# A nanobody against a halobacterial F-93 winged-helix protein

The starting design is a nanobody that lies across helices, strands and loops of an F-93 winged-helix domain-containing protein from Halobacteria. Every structure and binding outcome here is computed, not measured.

The target sequence, which may be a single domain of the protein: MALVDERKVQVLDYIHDNEPITGYDIASDKDNDIDYTQSYIYDVLGELEDEGMIEVADREPEGRKRVHYQLTENGRLLLEALDRIDP

The starting nanobody: QVQLVESGGALVQPGGSLRLSCAASGFAVRSVNPRWYRQAPGKEREWVAGMLRKSTYRSYEDSVKGRFTISRDDARNTVYLQMNSLKPEDTAVYYCNVYYGSWYWGQGTQVTVSS

This is the structural model for those sequences.
């Protein structure tokens, strides 16, 4: 399993609750606890994808064709192991 | 069967208001992230507004901020786009869109803003 810190857990939780979702939505939503810069959010997303915790669900069909992420099985298992979601 | 049906498009004068509706069936609107898109003549379809299912966050394309409001009514299973202070450049076919295992679109509703 990849090394997990609080920032990554916060992003995984948010994706679980709202998947499929874009990095733009994560960075822009002031109601979430994720208070990071947009560029930092994209860095965390890249790390989570490289670690196999999130994956591209699909691309937006029109416009900017923004990437939408969802949790992988590994991402869900990690949140379950951290007791943040039910099995 | 997943279906989205837009309505409420009309011809209005500049400065006017319209409320578009997107009636959903086959899934609950509260379980998805609804979006509105529009397509003006000769242009690509562009994103206009979106909302998240588990957040009060609403997002808007810059040219419509402060004029348009996306909302939903879970009891009626309907998504809305309230459009105020309409301008000729808002003339387009408006589509609602969701991801529910795949991307789904409505048929669109025509909004025309003209003197």
């Amino acid at each position: 399993m990849a090394l997990v810190d609080e920032r990554k857990v916060q992003v995984l939780d948010y994706i679980h609750d709202n998947e499929p979702i874009t990095g733009y939505d994560i960075a822009s939503d002031k109601d979430n606890d994720i208070d990071y810069t947009q560029s930092y959010i994209y860095d965390v997303l890249g790390e989570l994808e490289d670690e196999g915790m999130i994956e591209v669900a699909d691309r937006e069909p029109e416009g900017r064709k923004r990437v939408h992420y969802q949790l992988t099985e590994n991402g869900r298992l990690l949140l379950e192991a951290l007791d943040r979601i039910d099995p | 069967q997943v279906q989205l049906v837009e309505s409420g498009g009309a011809l209005v004068q500049p400065g006017g208001s319209l409320r578009l509706s997107c009636a959903a069936s086959g899934f609950a609107v509260r379980s998805v992230n609804p979006r509105w898109y529009r397509q003006a003549p000769g242009k690509e379809r562009e994103w206009v507004a979106g909302m998240l299912r588990k957040s009060t966050y609403r997002s808007y394309e810059d040219s419509v901020k402060g004029r348009f409001t996306i909302s939903r009514d879970d009891a009626r299973n309907t998504v809305y786009l309230q459009m105020n202070s309409l301008k000729p450049e808002d003339t387009a076919v408006y589509y609602c869109n969701v991801y529910y295992g795949s991307w789904y679109w409505g048929q669109g509703t025509q909004v025309t803003v003209s003197s």

Residues are numbered sequentially along each chain, without an antibody numbering scheme. The binder's CDR2 loop, from L52 to Y57, covers an acid-rich stretch of the target between Y14 and D31. In CDR1, N33 hydrogen-bonds to the target's backbone, while R35 forms salt bridges with target D25 and E60. The CDR3 residues Y99 and W103 lie by target D58, and framework residues Y37, R45 and W105 gather around target E62.

Each step makes one swap in the nanobody and is compared with the current lead, the best design up to that point.

## CDR1 and CDR2 along the target's acidic stretch

What does S55P do in CDR2? The modelled interface deteriorates. The serine hydrogen-bonds to target D29, whereas with proline the nanobody has no reliable placement on the target. Proline lacks the hydroxyl and restricts the loop's backbone, and either could be responsible.

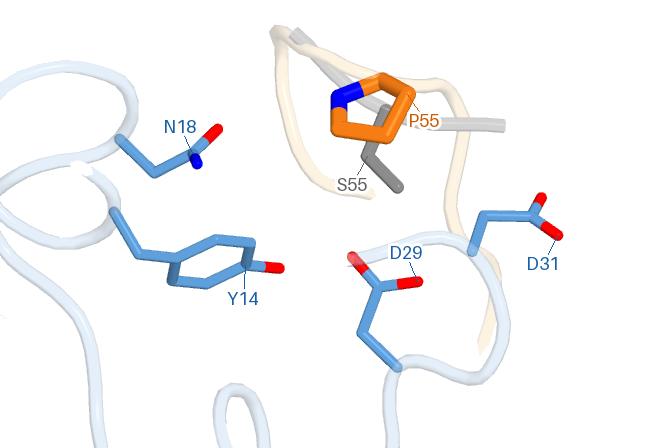
S55P is shown near target Y14, N18, D29 and D31, with the old side chain gray, the new one orange and the target's residues blue. Here and below, any dashes link polar atoms that lie close in one sampled model; a bond that most other predictions lack is treated as absent in the text.

How does N33Q fare in CDR1? This design is less likely to bind, by the model. The asparagine hydrogen-bonds to the backbone of target N18 and P20, and the glutamine version yields no trustworthy complex. Both carry an amide, so the extra methylene probably puts that group out of register with its backbone partners.

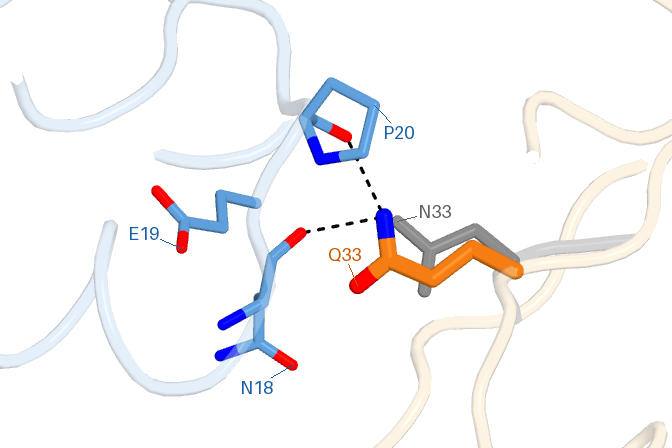
N33Q is shown with target N18, E19 and P20.

What follows from R53Y in CDR2? Predicted binding is weaker. The arginine lies against target N18 and E19 and hydrogen-bonds to the backbone of D17 and E19. With tyrosine, the model cannot settle on an arrangement. A rigid, neutral ring is plausibly a poor substitute for a flexible, positive chain among carbonyls and acids.

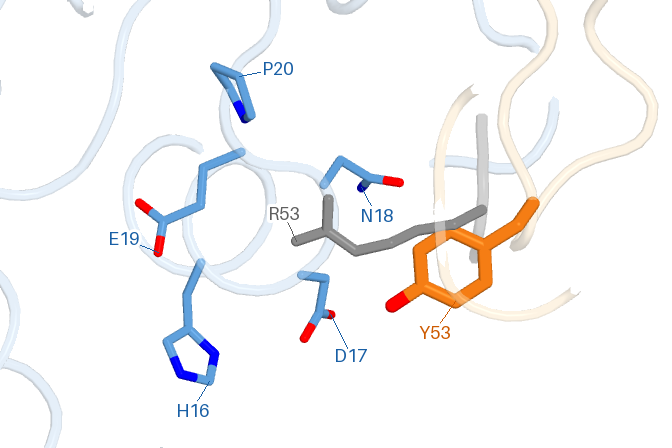
R53Y appears beside target H16, D17, N18, E19 and P20.

What happens next door with K54H? Predicted binding stays about the same, so the starting design remains the current lead. The lysine rests against target D17 and forms a salt bridge with it, while histidine hydrogen-bonds to that residue's backbone instead. The bond from the binder's own backbone to target N18 survives, and binder S55 gains a hydrogen bond to target D31. The salt bridge appears to be replaceable.

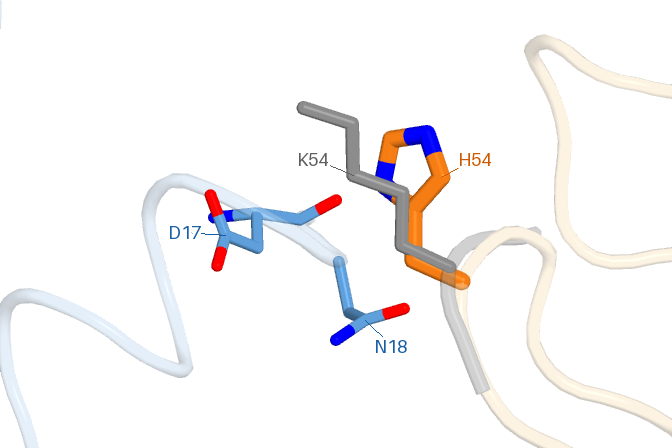
K54H is drawn with target D17 and N18.

Back in CDR1, what is the effect of N33M? The modelled interface deteriorates sharply, and no dependable complex emerges. Methionine is longer than asparagine and cannot reproduce its hydrogen bonds to the backbone of target N18 and P20. Together with the glutamine result, this suggests a site that needs both short reach and a polar tip.

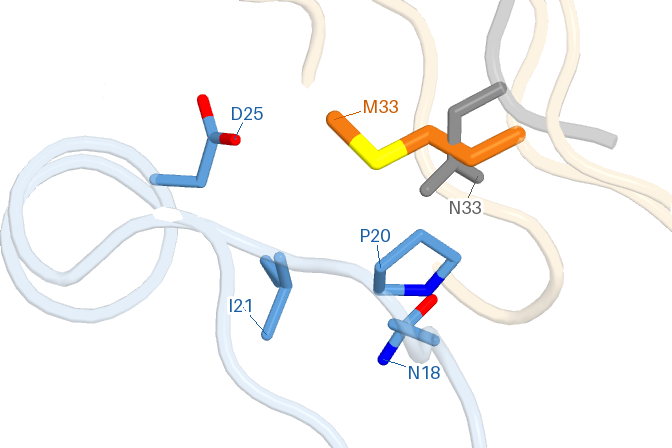
N33M is shown among target N18, P20, I21 and D25.

## CDR3 against target D58 to H68

How does the design respond to W103F? It is about as likely to bind as the current lead, by the model, and the swap is not kept. Like tryptophan, phenylalanine lies against target D58, R59, E60, P61 and H68, but it has no ring NH to bond to the backbone of R59. Elsewhere, binder T56 loses its backbone hydrogen bond to target D31, and binder W105 loses touch with target E62. Broad aromatic coverage seems to matter more here than the ring's hydrogen bond.

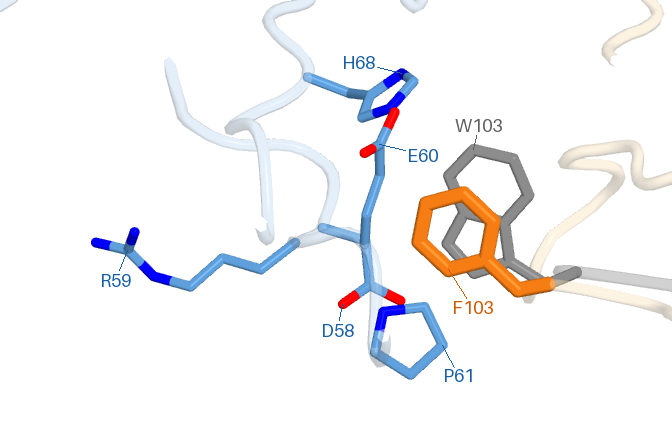
W103F is pictured with target D58, R59, E60, P61 and H68.

## CDR2 around target Y14 to D25

What does K54Y bring? Predicted binding weakens. The lysine has its salt bridge to target D17 and its backbone bond to N18, but the tyrosine design cannot be placed with any certainty. Lost charge alone is an unlikely explanation, since histidine does without the salt bridge. The larger ring may be hard to accommodate.

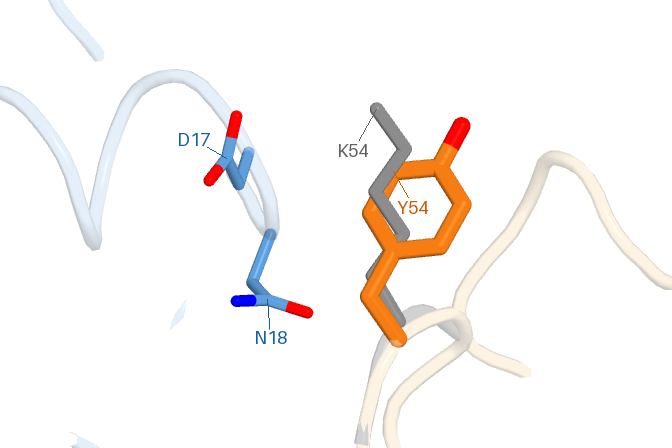
K54Y is shown next to target D17 and N18.

And K54S, at the same position? The modelled interface holds about level, and the current lead keeps its lysine. Serine gives up the salt bridge but still touches target D17, hydrogen-bonds to its backbone and preserves the binder's backbone bond to N18. That last bond is shared by lysine, histidine and serine, so the path of the loop may count for more than this side chain's charge.

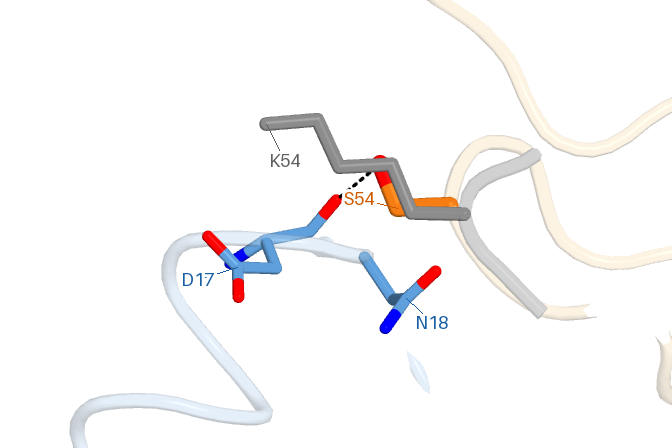
K54S is drawn alongside target D17 and N18.

Where does L52N leave the design? It is far less likely to bind, by the model. The leucine nestles against target Y14, I21 and D25, while asparagine gives no credible bound structure. The two side chains are similar in size, which points to polarity: an amide is probably costly to bury against a tyrosine ring and an isoleucine.

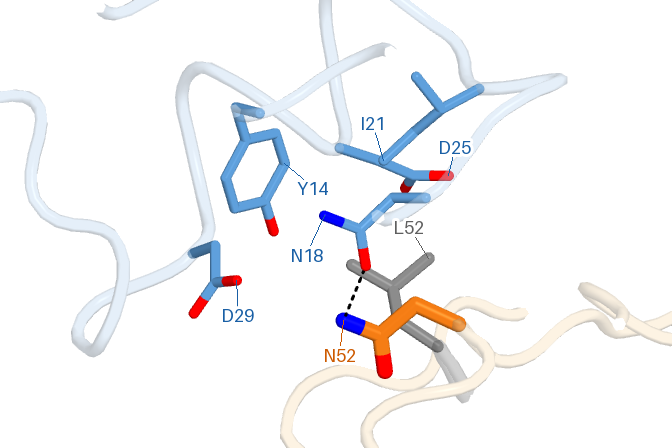
L52N is shown with target Y14, N18, I21, D25 and D29.

What comes of R53K? The modelled interface improves, and this design becomes the current lead. Lysine keeps the arginine's contact with target N18 and its hydrogen bond to the backbone of E19, but drops the bond to D17's backbone and the close fit against E19.

Elsewhere, binder R35 comes to rest against target E60 and loses its hydrogen bond to H68. The binder's K54 salt bridge to target D17 and its T56 backbone bond to D31 also disappear. These mostly lost contacts do not explain the gain, although a slimmer positive tip may fit more easily than either arginine's flat head or tyrosine's ring.

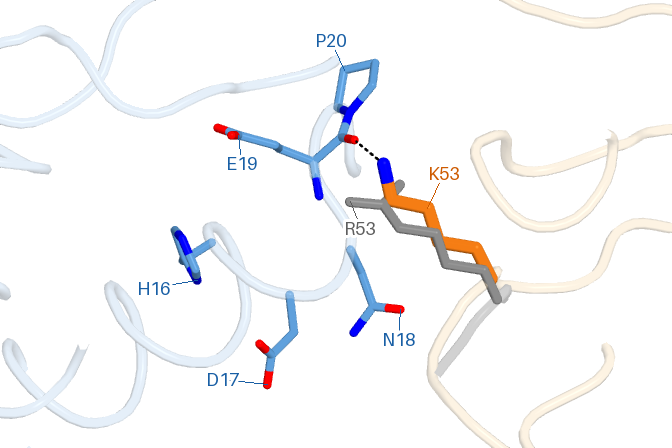
R53K appears with target H16, D17, N18, E19 and P20.

## CDR1 and CDR3 around target P20 and H68

With K53 in place, how does R35K turn out? Predicted binding is stronger, and the current lead now carries both lysines. The arginine lies against target E60 and forms a salt bridge with it, but also sits close to the positive charge of target R66. Lysine only grazes E60 and H68. Easing the repulsion from R66 may be worth more than the salt bridge it costs.

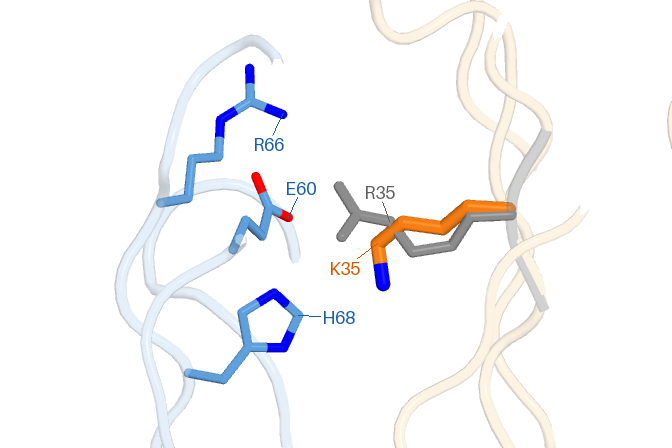
R35K is shown with target E60, R66 and H68.

What does Y99L change in CDR3? Predicted binding is essentially unchanged, and the tyrosine stays. It lies against target P20 and D58, and leucine maintains that contact while also reaching H68. Nonpolar bulk seems sufficient here, with no evident need for a ring or a hydroxyl.

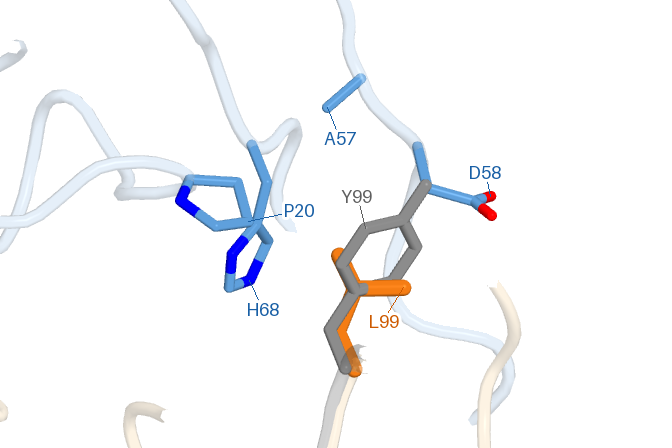
Y99L is drawn with target P20, A57, D58 and H68.

How does W103N compare with the current lead? Predicted binding is much weaker. The tryptophan spreads over target D58 through P61 and H68 and bonds to the backbone of R59, whereas asparagine offers only a hydrogen bond to D58. Binder Y37 also loses contact with target E62, and binder L52 moves from target Y14 and D25 to I21.

Binder K35 gains a hydrogen bond to target H68, and binder K54 recovers its salt bridge with target D17, but these do not make up the difference. Since phenylalanine is tolerated, the likely cause is the loss of a broad ring surface.

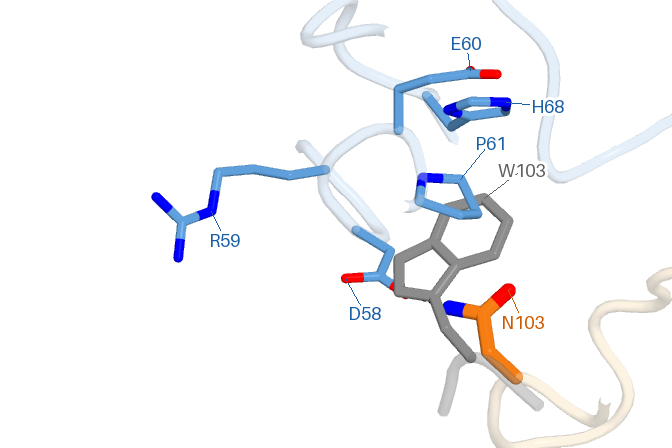
W103N is shown against target D58, R59, E60, P61 and H68.

What is the result of N33E? The design becomes far less likely to bind, by the model, which finds no convincing way to seat it. Asparagine can donate hydrogen bonds to the backbone carbonyls of target N18 and P20. Charged glutamate cannot, and it brings another acid to an already acidic surface. All the replacements tried here are also longer than asparagine, so reach may be their shared problem.

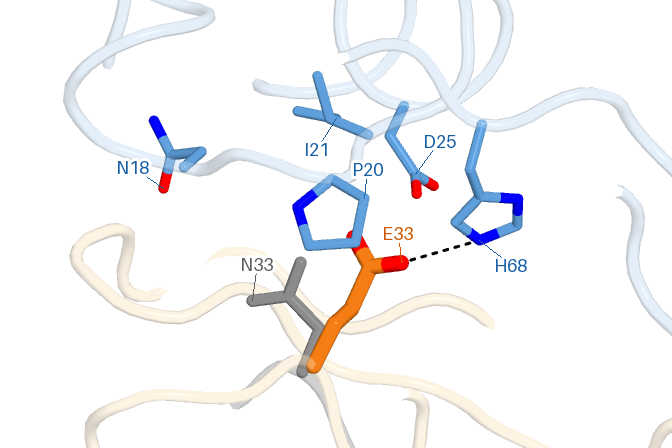
N33E is pictured among target N18, P20, I21, D25 and H68.

What about K35H? The modelled interface deteriorates. The lysine brushes target E60 and H68, and histidine retains only a faint contact with H68. In the framework, binder R45 gains a salt bridge with target E62 and binder W47 meets target R66, while binder Y37 loses E62. Binder L52 again trades target Y14 and D25 for I21.

Avoiding a like charge near R66 therefore seems insufficient by itself. Lysine may supply a useful, flexible positive charge near E60, though such light contacts leave the reason uncertain.

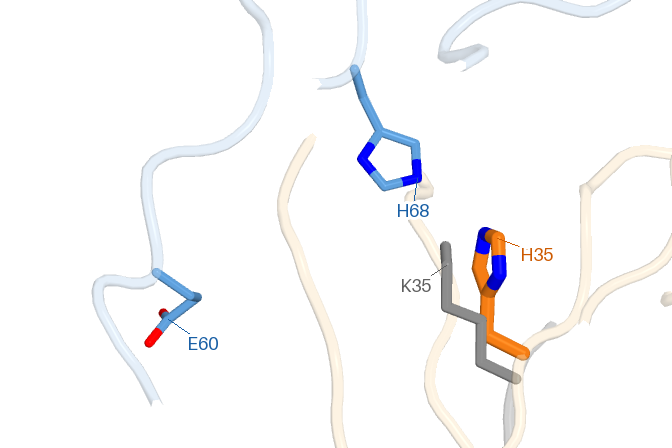
K35H is shown beside target E60 and H68.

## CDR2 beside target I21 and D25

What does L52G do? The modelled interface deteriorates severely. In the current lead, the leucine sits against target Y14, N18 and D25, and with glycine the predicted placement becomes unreliable. Removing the side chain probably leaves a gap and loosens the loop. Like asparagine, glycine provides no hydrophobic bulk.

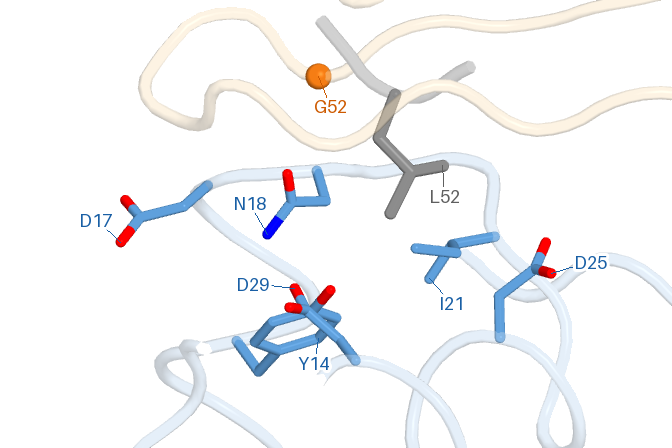
L52G is drawn with target Y14, D17, N18, I21, D25 and D29.

How does L52V fare? It is more likely to bind, by the model, and takes over as the current lead. Valine keeps the leucine's contacts with target N18 and D25 and exchanges Y14 for I21. Unlike asparagine or glycine, it preserves a branched, nonpolar side chain, and its compact shape may fit more snugly. Reaching I21 is unlikely to be the whole reason, since leucine also does so in designs with weaker predicted binding.

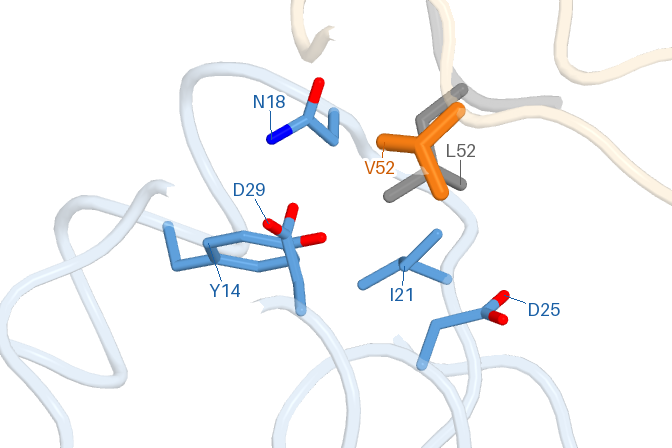
L52V is shown with target Y14, N18, I21, D25 and D29.

## The whole interface

The best design overall carries R35K, L52V and R53K. Its predicted binding is much stronger than that of the starting nanobody, and the model places it on the target with confidence.

Its sequence: QVQLVESGGALVQPGGSLRLSCAASGFAVRSVNPKWYRQAPGKEREWVAGMVKKSTYRSYEDSVKGRFTISRDDARNTVYLQMNSLKPEDTAVYYCNVYYGSWYWGQGTQVTVSS

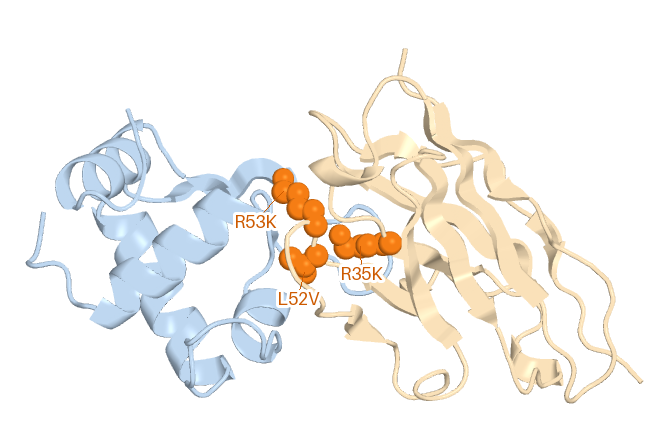
The whole final complex is shown with the target pale blue, the binder pale orange and the side chains that differ from the start as orange spheres.

Against this target, the predictions favor three anchors on the binder. Position 33 suits a short amide, asparagine, bonded to the backbone of target N18 and P20. Position 52 suits a compact hydrophobic side chain, preferably valine, against target N18, I21 and D25. Position 103 suits an aromatic ring, tryptophan or phenylalanine, spread across target D58 to P61 and H68.

Around those anchors, the model prefers lysine to arginine at binder positions 35 and 53, and serine to proline at 55, facing target D29 and D31. Position 54 accepts lysine, histidine or serine, and position 99 takes tyrosine or leucine. Binder T56 and Y57 hold the target's D25 to D31 stretch, while Y37, R45 and W105 surround target E62, but their preferences are untested.

The predictions argue against longer side chains at binder position 33, asparagine or glycine at 52, tyrosine at 53 or 54, histidine at 35 and a small polar residue at 103. Acidic as this surface is, they appear to reward close fit and well-placed backbone hydrogen bonds more than additional salt bridges.